# Nanobody substitutions against a DUF424 family protein from the DPANN group

Target sequence: MLIVKEHIFEQTKTILAIVDEELLGKKIVEGNKILDLKSQFYKGKKMNELAILDKIRFSAQINAVGKKTISLLRKNKFIETTKTIGSVPYAQIILIRD

Starting nanobody (VHH): QVQLQESGGGLVQAGGSLRLSCAASGSIRRIDVLDWDRQAPGKQRELVATIDNEEDALYADSVKGRFTISRDNAKNTVYLQMNSLKPEDTAVYYCNAYRRLPSGRTRFYWGQGTQVTVSS

Computed backbone of the complex, before any changes:
């Protein structure tokens, strides 16, 4: 259902790329805006909702694409507003650690 | 500063029940999502249950039907009712929380843990 790729930066910081499965491999274009989901950045593994929430807890940032992905994140209070390209919502979320 | 304090852990016979509590202290008055995770000796930590501020809950398959998460918004306290306990439930249980800040960022808070031991 959702595809998740974990990227490690600066030794231990993690960015999660999360995308709806049906969008993987597509290129979304609207005017001058391009969202290239053919990138290896999004090529991850299928993951269920609780597993995704578990990984978010140790991540510094989320790059999220798609209606299903955004719905999960909004339901769990990680975002309220999103941007779109065409009909595809997306967001970048910065997480703070105490 | 926000601190989370767990209580209610202990030793219990298989088949028994325990209720864990987690209270927030410090300056935070609202917690958007609370969860419980656990870590058994020699195993990876796992998320057990989560509850949001609309009281929607999610559970790990291993605890569905046996554990219930709840929250008391007036007290900023979350509970984990654990029934039909099994030896494999033996772990340190951690309470965690996160809050969406006015800036739009998300801040996480971590508990210190409480030991639950289930004897056969």
């Amino acid at each position: 259902m959702l595809i998740v790729k974990e990227h490690i930066f600066e030794q231990t910081k993690t960015i999660l790329a999360i995308v709806d499965e049906e969008l993987l491999g597509k290129k979304i274009v609207e005017g001058n805006k391009i969202l290239d989901l053919k990138s290896q950045f999004y090529k991850g593994k299928k993951m269920n909702e609780l597993a995704i929430l578990d990984k978010i807890r140790f991540s510094a940032q989320i790059n999220a694409v798609g209606k299903k992905t955004i719905s999960l994140l909004r339901k769990n209070k990680f975002i309220e507003t999103t941007k779109t390209i065409g009909s595809v919502p997306y967001a970048q979320i910065i997480l703070i650690r105490d | 500063q926000v601190q989370l304090q767990e209580s209610g852990g202990g030793l219990v016979q298989a088949g028994g029940s325990l209720r864990l509590s987690c209270a927030a202290s410090g300056s935070i008055r609202r917690i958007d999502v609370l969860d419980w995770d656990r870590q058994a000796p020699g195993k990876q930590r796992e998320l057990v249950a989560t509850i949001d501020n609309e009281e929607d809950a999610l559970y790990a398959d291993s605890v569905k039907g046996r554990f219930t998460i709840s929250r008391d918004n007036a007290k900023n306290t979350v509970y984990l009712q654990m029934n039909s306990l099994k030896p494999e439930d033996t772990a340190v249980y951690y309470c965690n929380a996160y809050r969406r800040l006015p800036s739009g960022r998300t801040r996480f808070y971590w508990g210190q843990g409480t030991q639950v031991t289930v004897s056969s």

The site combined a helical face (Glu49 to Phe58), a helix end and loop (Asn76 to Glu80), and a strand with its tail (Gln92 to Asp98). The binder's framework met the helical face, while CDR3 reached the loop and strand. Numbering is sequential along each chain, and substitutions always refer to the binder. All structures and binding outcomes here were computed, not measured.

## p.Tyr98Trp and p.Phe108Leu

In CDR3, Tyr98 hydrogen-bonded to the target's Asn76 backbone and rested on Phe78. Binder Phe108 lay against target Arg57, Phe78, Leu95 and Arg97, with a backbone bond to Ile96. The calculation strongly disfavored this mutant. No reliable pose emerged, and neither substitution could be singled out.

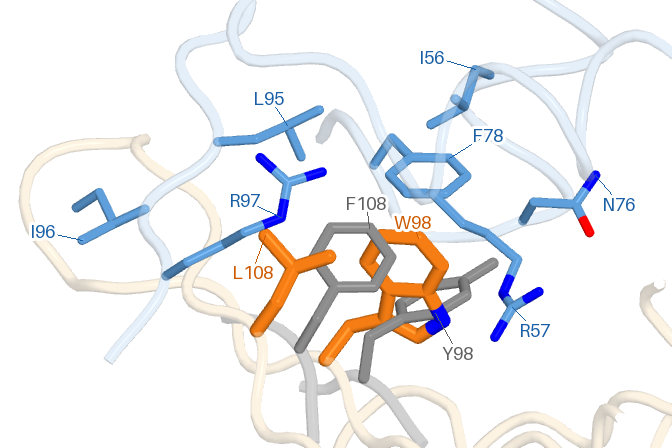
p.Tyr98Trp and p.Phe108Leu near target Asn76, Phe78 and Leu95, with old side chains gray, new ones orange and target residues blue. Throughout, dashed lines are the polar contacts of just the one model drawn; the description keeps to bonds found in a majority of the models.

## p.Arg100Tyr

Arg100 in CDR3 lay along target Phe78, Ile79 and Glu80, forming a salt bridge with the last. The mutant was predicted to bind far more weakly. Its placement was uncertain, but tyrosine lacks the charge and flexibility that probably suited this loop.

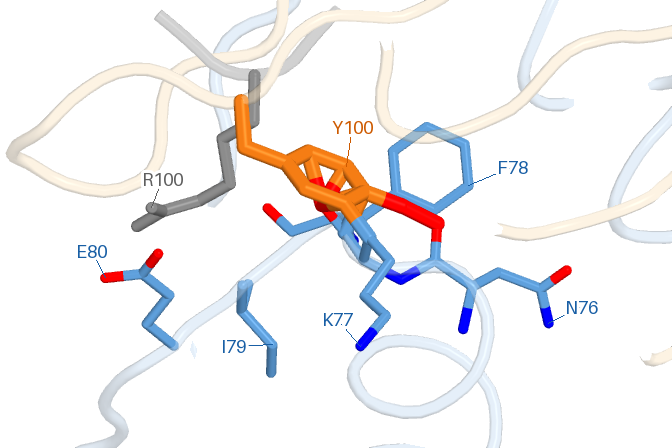
p.Arg100Tyr beside target Phe78, Ile79 and Glu80.

## p.Tyr98Val and p.Phe108Lys

Both binder aromatics bordering target Phe78 were replaced again. The modelled interface deteriorated sharply, leaving no dependable pose. Lost ring packing, or a lysine near the target's arginines, could have contributed.

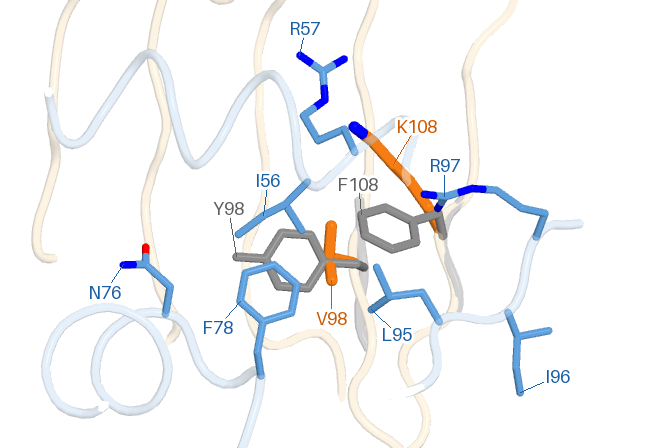
p.Tyr98Val and p.Phe108Lys, overlaid on the earlier design's pose, near target Arg57, Phe78 and Arg97.

## p.Tyr98Leu and p.Arg107His

Tyr98 engaged target Asn76 and Phe78, while CDR3 Arg107 formed a salt bridge with target Asp98. This mutant was expected to be a much weaker binder. It could not be placed confidently, though both polar interactions were plausibly compromised.

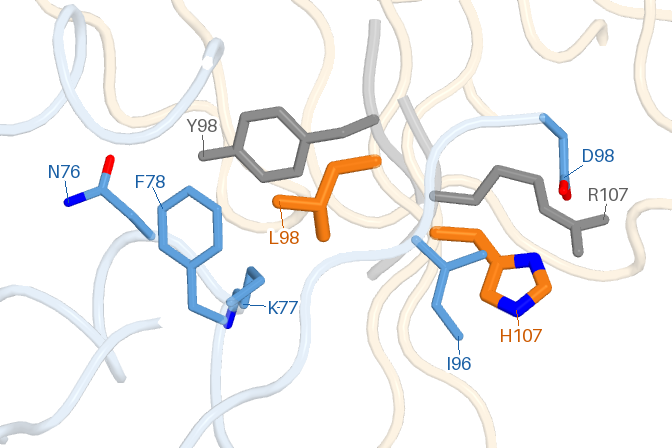
p.Tyr98Leu and p.Arg107His with target Asn76, Phe78 and Asp98.

## p.Tyr59Phe and p.Arg100Ser

CDR2 Tyr59 only grazed target Leu50, whereas Arg100 paired with target Glu80. The substitutions were expected to hurt, and the pose was unresolved. Serine offers neither arginine's reach nor its charge, but its effect was not isolated.

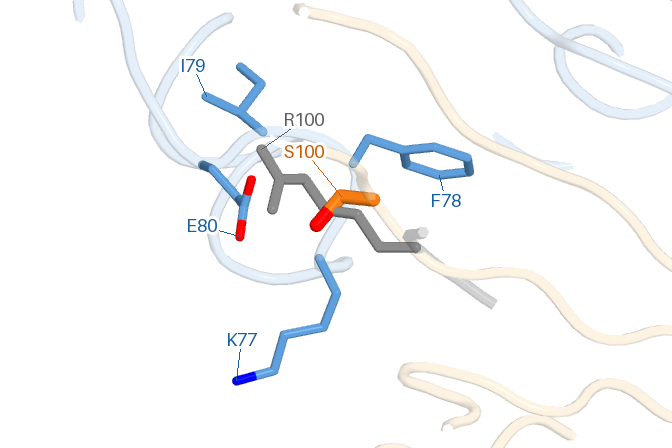
p.Arg100Ser beside target Phe78, Ile79 and Glu80.

## p.Thr106Val

Thr106 in CDR3 sat against target Phe78 and Leu95 and made a backbone bond to Ile96. The mutant was predicted to bind much more tightly and became the current lead. Valine kept those contacts and added a backbone bond to target Ile94, while binder Asp52 settled against target Lys77. Exchanging a hydroxyl for a methyl probably suited the hydrophobic patch while preserving a branched, strand-friendly shape.

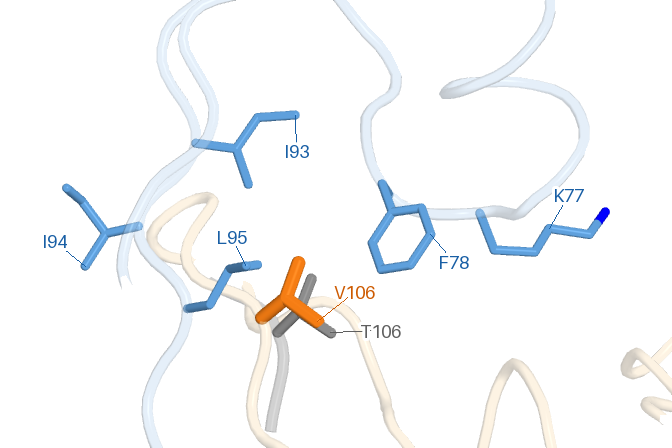
p.Thr106Val among target Phe78, Ile94 and Leu95.

## p.Ile28Leu and p.Tyr98Phe

CDR1 Ile28 had no persistent target contact, and Tyr98 bonded to the target's Asn76 backbone. The pair was disfavored by the calculation relative to the current lead. Leu28 remained uninvolved. Phe98 touched target Lys77 and Phe78 without the hydrogen bond, and binder Phe108 lost contact with Phe78. The missing hydroxyl was a likely, though unisolated, cause.

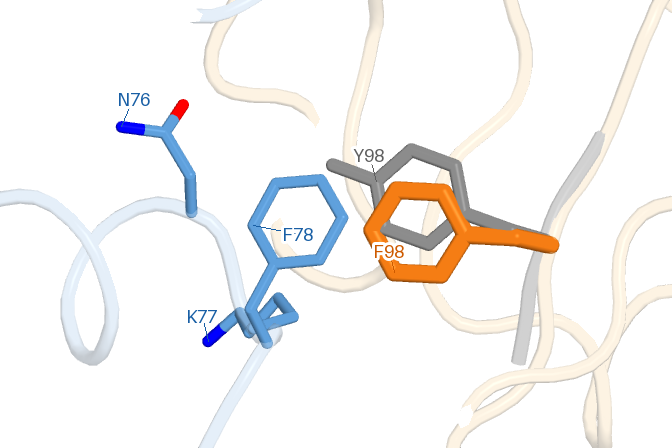
p.Tyr98Phe near target Asn76, Lys77 and Phe78.

## p.Tyr98Met

Tyr98, the partner of target Asn76 and Phe78, was now changed alone. Weaker binding was predicted. Methionine rested on target Lys77 and Phe78, and binder Val106 reached target Ile93, but the Asn76 bond and Phe108's contact with Phe78 disappeared. Nonpolar packing apparently did not replace what tyrosine supplied.

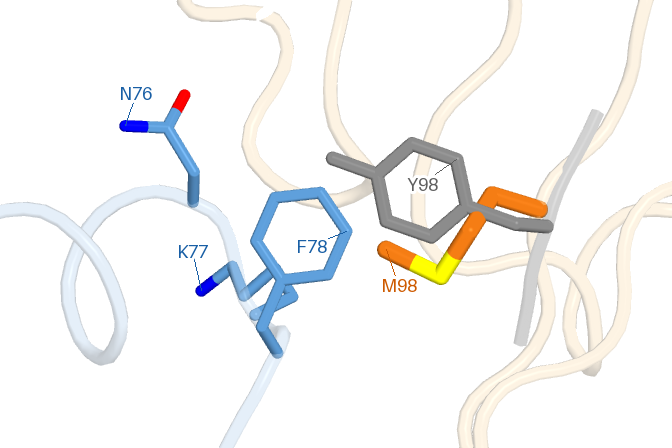
p.Tyr98Met near target Asn76, Lys77 and Phe78.

## p.Tyr98Asp and p.Phe108Gln

The binder rings facing target Asn76 and Phe78 (Tyr98) and target Arg57, Leu95 and Arg97 (Phe108) became polar side chains. Predicted binding was essentially unchanged, and the current lead stayed. The pose shifted: binder Asp98 made no lasting contact, and Gln108 only brushed the two arginines. New salt bridges, from binder Asp32 to target Lys77 and binder Arg45 to target Asp54, may have compensated.

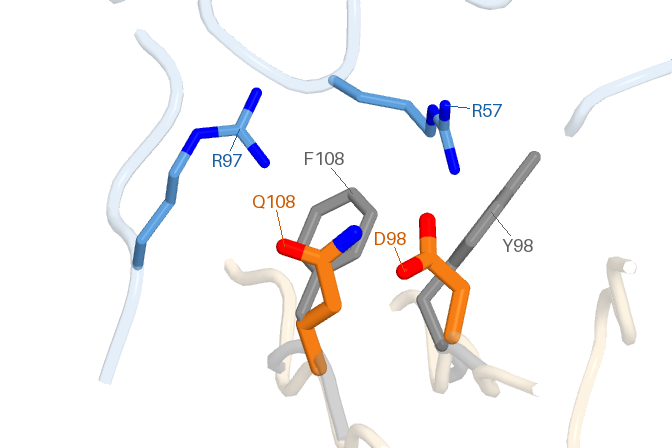
p.Tyr98Asp and p.Phe108Gln with target Arg57 and Arg97, the previous binder overlaid on the mutant's pose.

## p.Glu54Leu and p.Arg107Lys

CDR2 Glu54 formed a salt bridge with target Lys77, as Arg107 did with target Asp98. The modelled interface deteriorated. Lys107 preserved its bridge and touched target Ile96, but Leu54 scarcely met Lys77, making the lost acid the likelier cause.

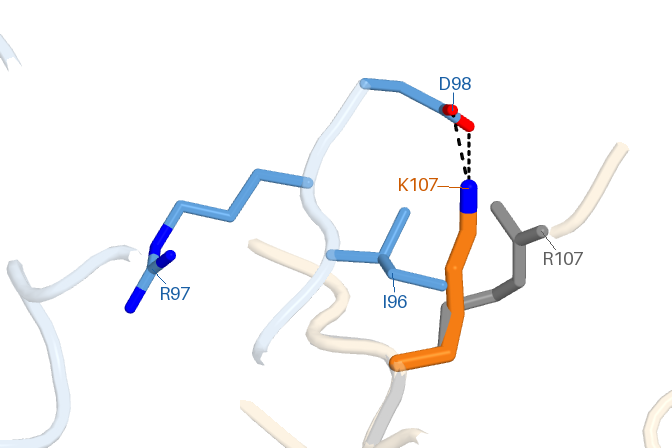
p.Arg107Lys beside target Ile96 and Asp98.

## p.Asp52Tyr and p.Leu58Met

In CDR2, Asp52 leaned on target Lys77, and Leu58 skimmed target Glu49, Leu50 and Leu53. The mutant was expected to be a weaker binder. Tyr52 lay against target Lys75 and Asn76 instead, and Met58 against Leu53. Giving up the Lys77 contact may have outweighed this new packing.

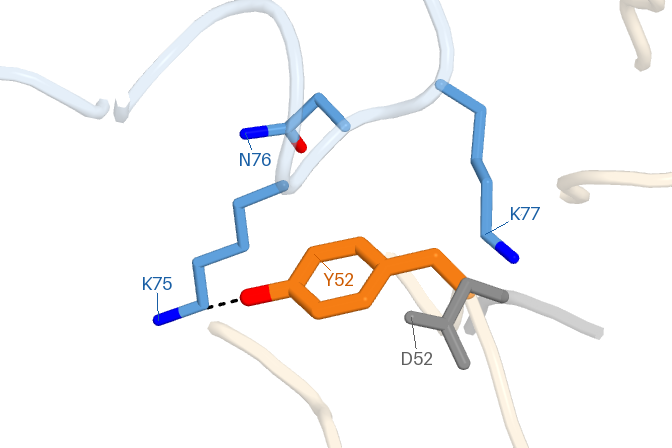
p.Asp52Tyr near target Lys75, Asn76 and Lys77.

## p.Leu58Phe

Binder Leu58, lightly touching the target helix at Glu49, Leu50 and Leu53, was changed alone. The substitution was expected to hurt. The ring met target Lys75 instead, suggesting that a larger residue fitted poorly against the helix.

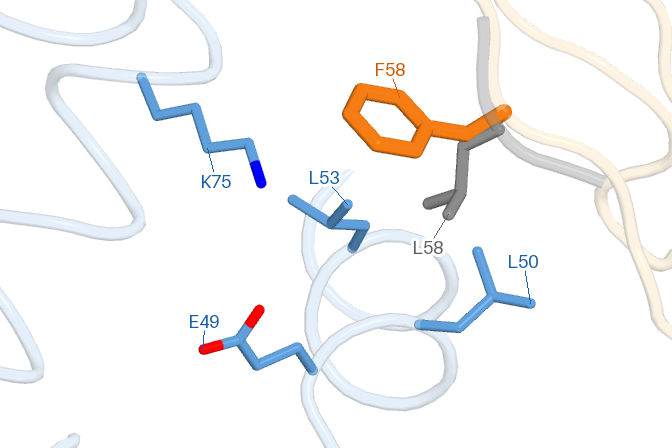
p.Leu58Phe with target Glu49, Leu50, Leu53 and Lys75.

## p.Asp52Thr and p.Asn53Asp

Asp52 rested on target Lys77, which its CDR2 neighbor Asn53 only grazed. The calculation favored this mutant, making it the current lead. Asp53 formed a salt bridge with Lys77, binder Glu54 packed against it, and Thr52 lightly touched target residues 75 to 77. Binder Asp35 lost its bridge to target Arg57. A better-placed acid may explain the gain, although the substitutions were not separated.

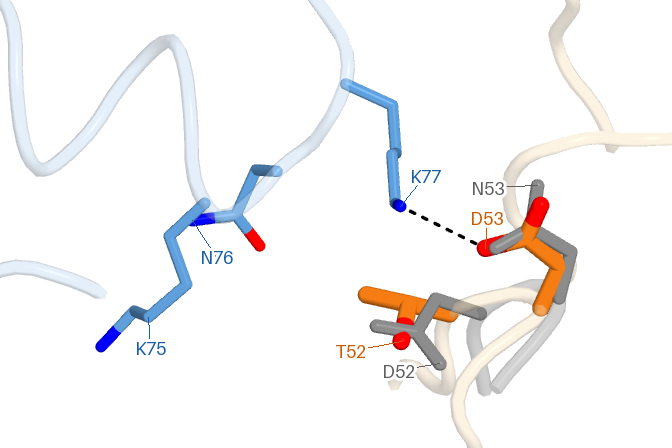
p.Asp52Thr and p.Asn53Asp near target Lys75, Asn76 and Lys77.

## p.Asp32Asn and p.Gly104Leu

CDR1 Asp32 lay against target Lys77, and CDR3 Gly104 hardly reached target Ile93. The modelled interface improved, and both substitutions were carried into the current lead. Asn32 kept its contact, while Leu104 covered target Ile79 and made a backbone bond to Ile94. Binder Asp53 gained packing on target Lys77, and Arg100 on Lys77 and Phe78. Added hydrophobic cover and strand pairing plausibly helped, though the credit belonged to the pair.

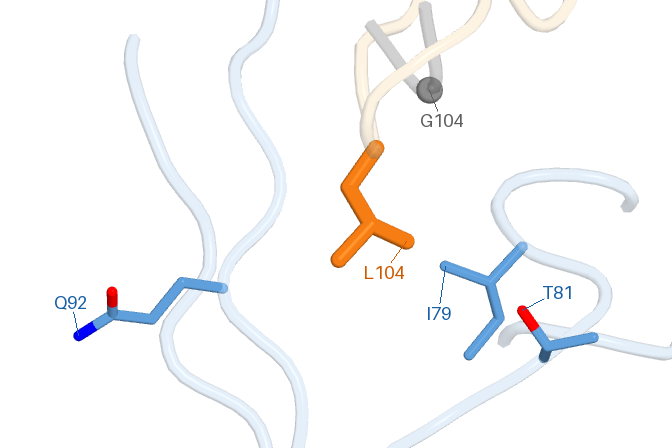
p.Gly104Leu near target Ile79, Thr81 and Gln92.

## p.Asn96Lys and p.Val106Leu

CDR3 Asn96 brushed target Arg57, while Val106 sat on target Phe78 and Leu95 and paired with the strand. Far weaker binding was predicted. Leu106 kept those contacts and added target Ile93, but Lys96 found no stable partner and binder Asp37 lost its bridge to Arg57. A positive charge near Arg57, or extra bulk at 106, may have disturbed the fit.

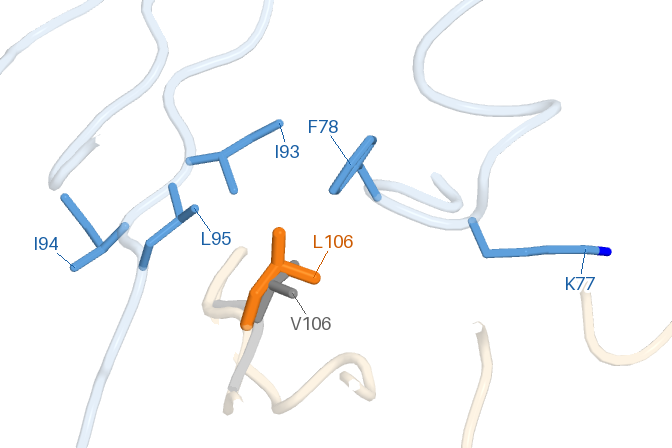
p.Val106Leu among target Phe78, Ile93 and Leu95.

## p.Leu58Tyr and p.Phe108Lys

Leu58 now rested on target Glu49, and Phe108 on target Arg57, Leu95 and Arg97. The mutant was strongly disfavored by the calculation. Tyr58 met target Lys75, while Lys108 bonded to the Arg57 and Ile96 backbones without the ring's packing. Binder Asn32 and Asp53 lost packing on target Lys77, and Leu47 on Leu50. Bulk at 58 and charge at 108 may both have contributed.

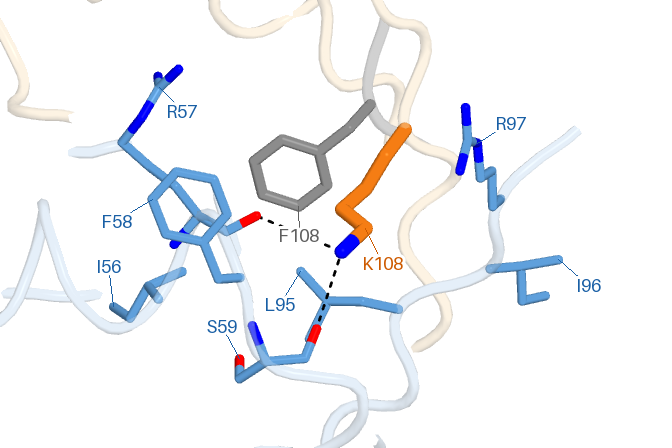
p.Phe108Lys near target Arg57, Leu95, Ile96 and Arg97.

## p.Tyr98Trp

Tyr98 still bonded to target Asn76 and lay on Phe78. Tryptophan alone was expected to hurt greatly. It kept the Phe78 contact but not the hydrogen bond, and binder Asp53 lost packing on target Lys77. The larger ring probably fitted this loop poorly.

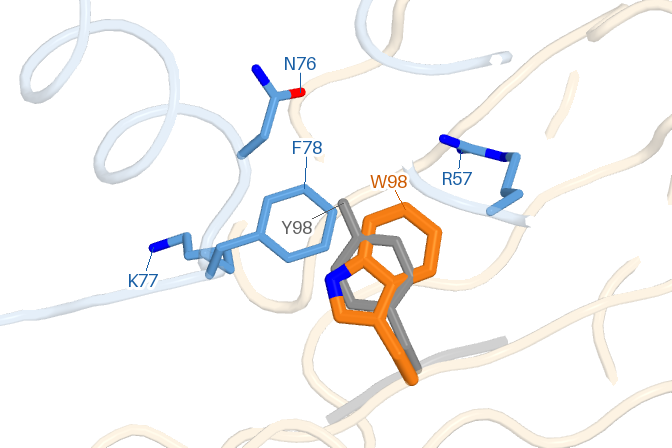
p.Tyr98Trp near target Asn76, Lys77 and Phe78.

## p.Arg100Ala and p.Arg107Tyr

Arg100 spanned target Lys77 to Glu80, bonding to the former's backbone and the latter's carboxylate. Arg107 only skimmed target Ile96 and Asp98. The modelled interface deteriorated severely. Ala100 retained just target Phe78, Tyr107 rested on Ile96, and binder Asp53 again lost packing on Lys77. Removing Arg100's interactions was the likelier cause.

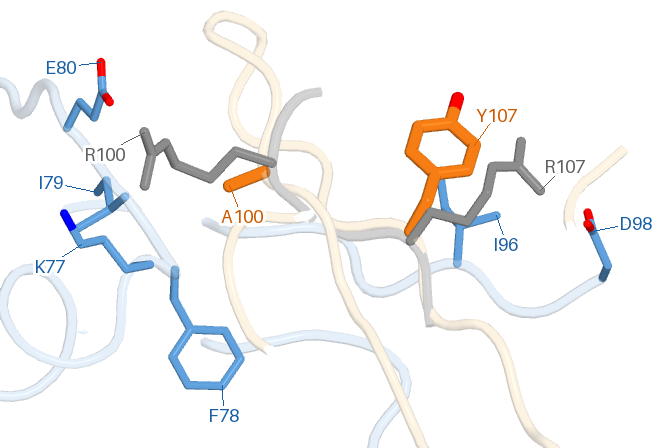
p.Arg100Ala and p.Arg107Tyr with target Phe78, Glu80, Ile96 and Asp98.

## p.Tyr98Met and p.Leu104Gly

Tyr98 engaged target Asn76 and Phe78, and Leu104 engaged target Ile79 and Ile94. This mutant was predicted to bind more weakly. Met98 touched target Lys77 and Phe78 without the hydrogen bond, Gly104 barely reached Ile93, and binder Arg100 lost packing on Lys77 and Phe78. Methionine had already been disfavored alone, so glycine's share remained unclear.

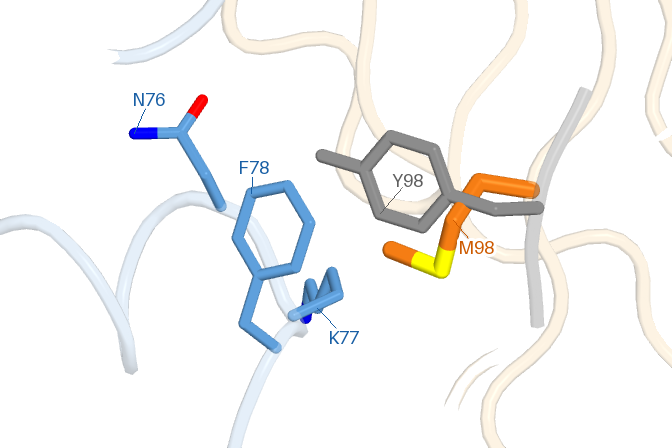
p.Tyr98Met beside target Asn76, Lys77 and Phe78.

## The resulting design and the target's preferences

The best design carried p.Asp32Asn, p.Asp52Thr, p.Asn53Asp, p.Gly104Leu and p.Thr106Val. It had a confidently modelled interface and was predicted to bind far more tightly than the start.

Final sequence: QVQLQESGGGLVQAGGSLRLSCAASGSIRRINVLDWDRQAPGKQRELVATITDEEDALYADSVKGRFTISRDNAKNTVYLQMNSLKPEDTAVYYCNAYRRLPSLRVRFYWGQGTQVTVSS

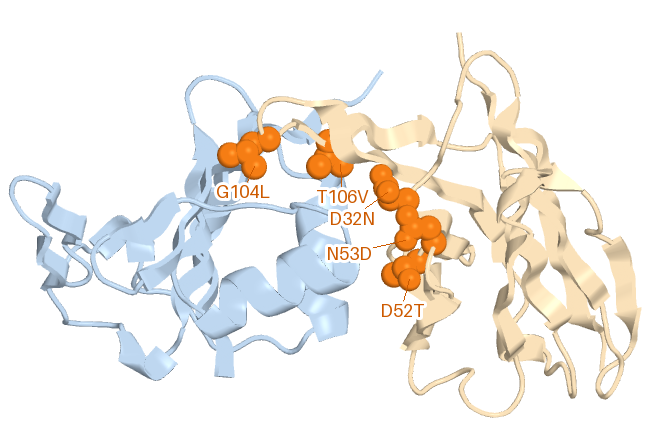
The final complex, with the target pale blue, the binder pale orange and side chains differing from the start as orange spheres.

The predictions favored a CDR3 that paired with the target backbone at Ile94 and Ile96 and placed valine at 106 against target Phe78 and Leu95, the only gain traced to a single substitution. Paired substitutions supported leucine at 104 over target Ile79, and acids at 53 and 54 around target Lys77.

The calculations also favored keeping binder Arg100 for target Glu80, and Tyr98 for its combination of ring packing and a bond to target Asn76. Binder Phe108 covered target Arg57, Leu95 and Arg97 but was never changed alone, and one shifted pose tolerated losing both it and Tyr98. Framework Asp37, Leu47 and Trp110 held the helical face and went untested.

The predictions argued against aromatics at binder position 58, tryptophan or methionine at 98, and loss of the arginine at 100. Less directly, they discouraged lysine at 96 or 108, near the target's Arg57.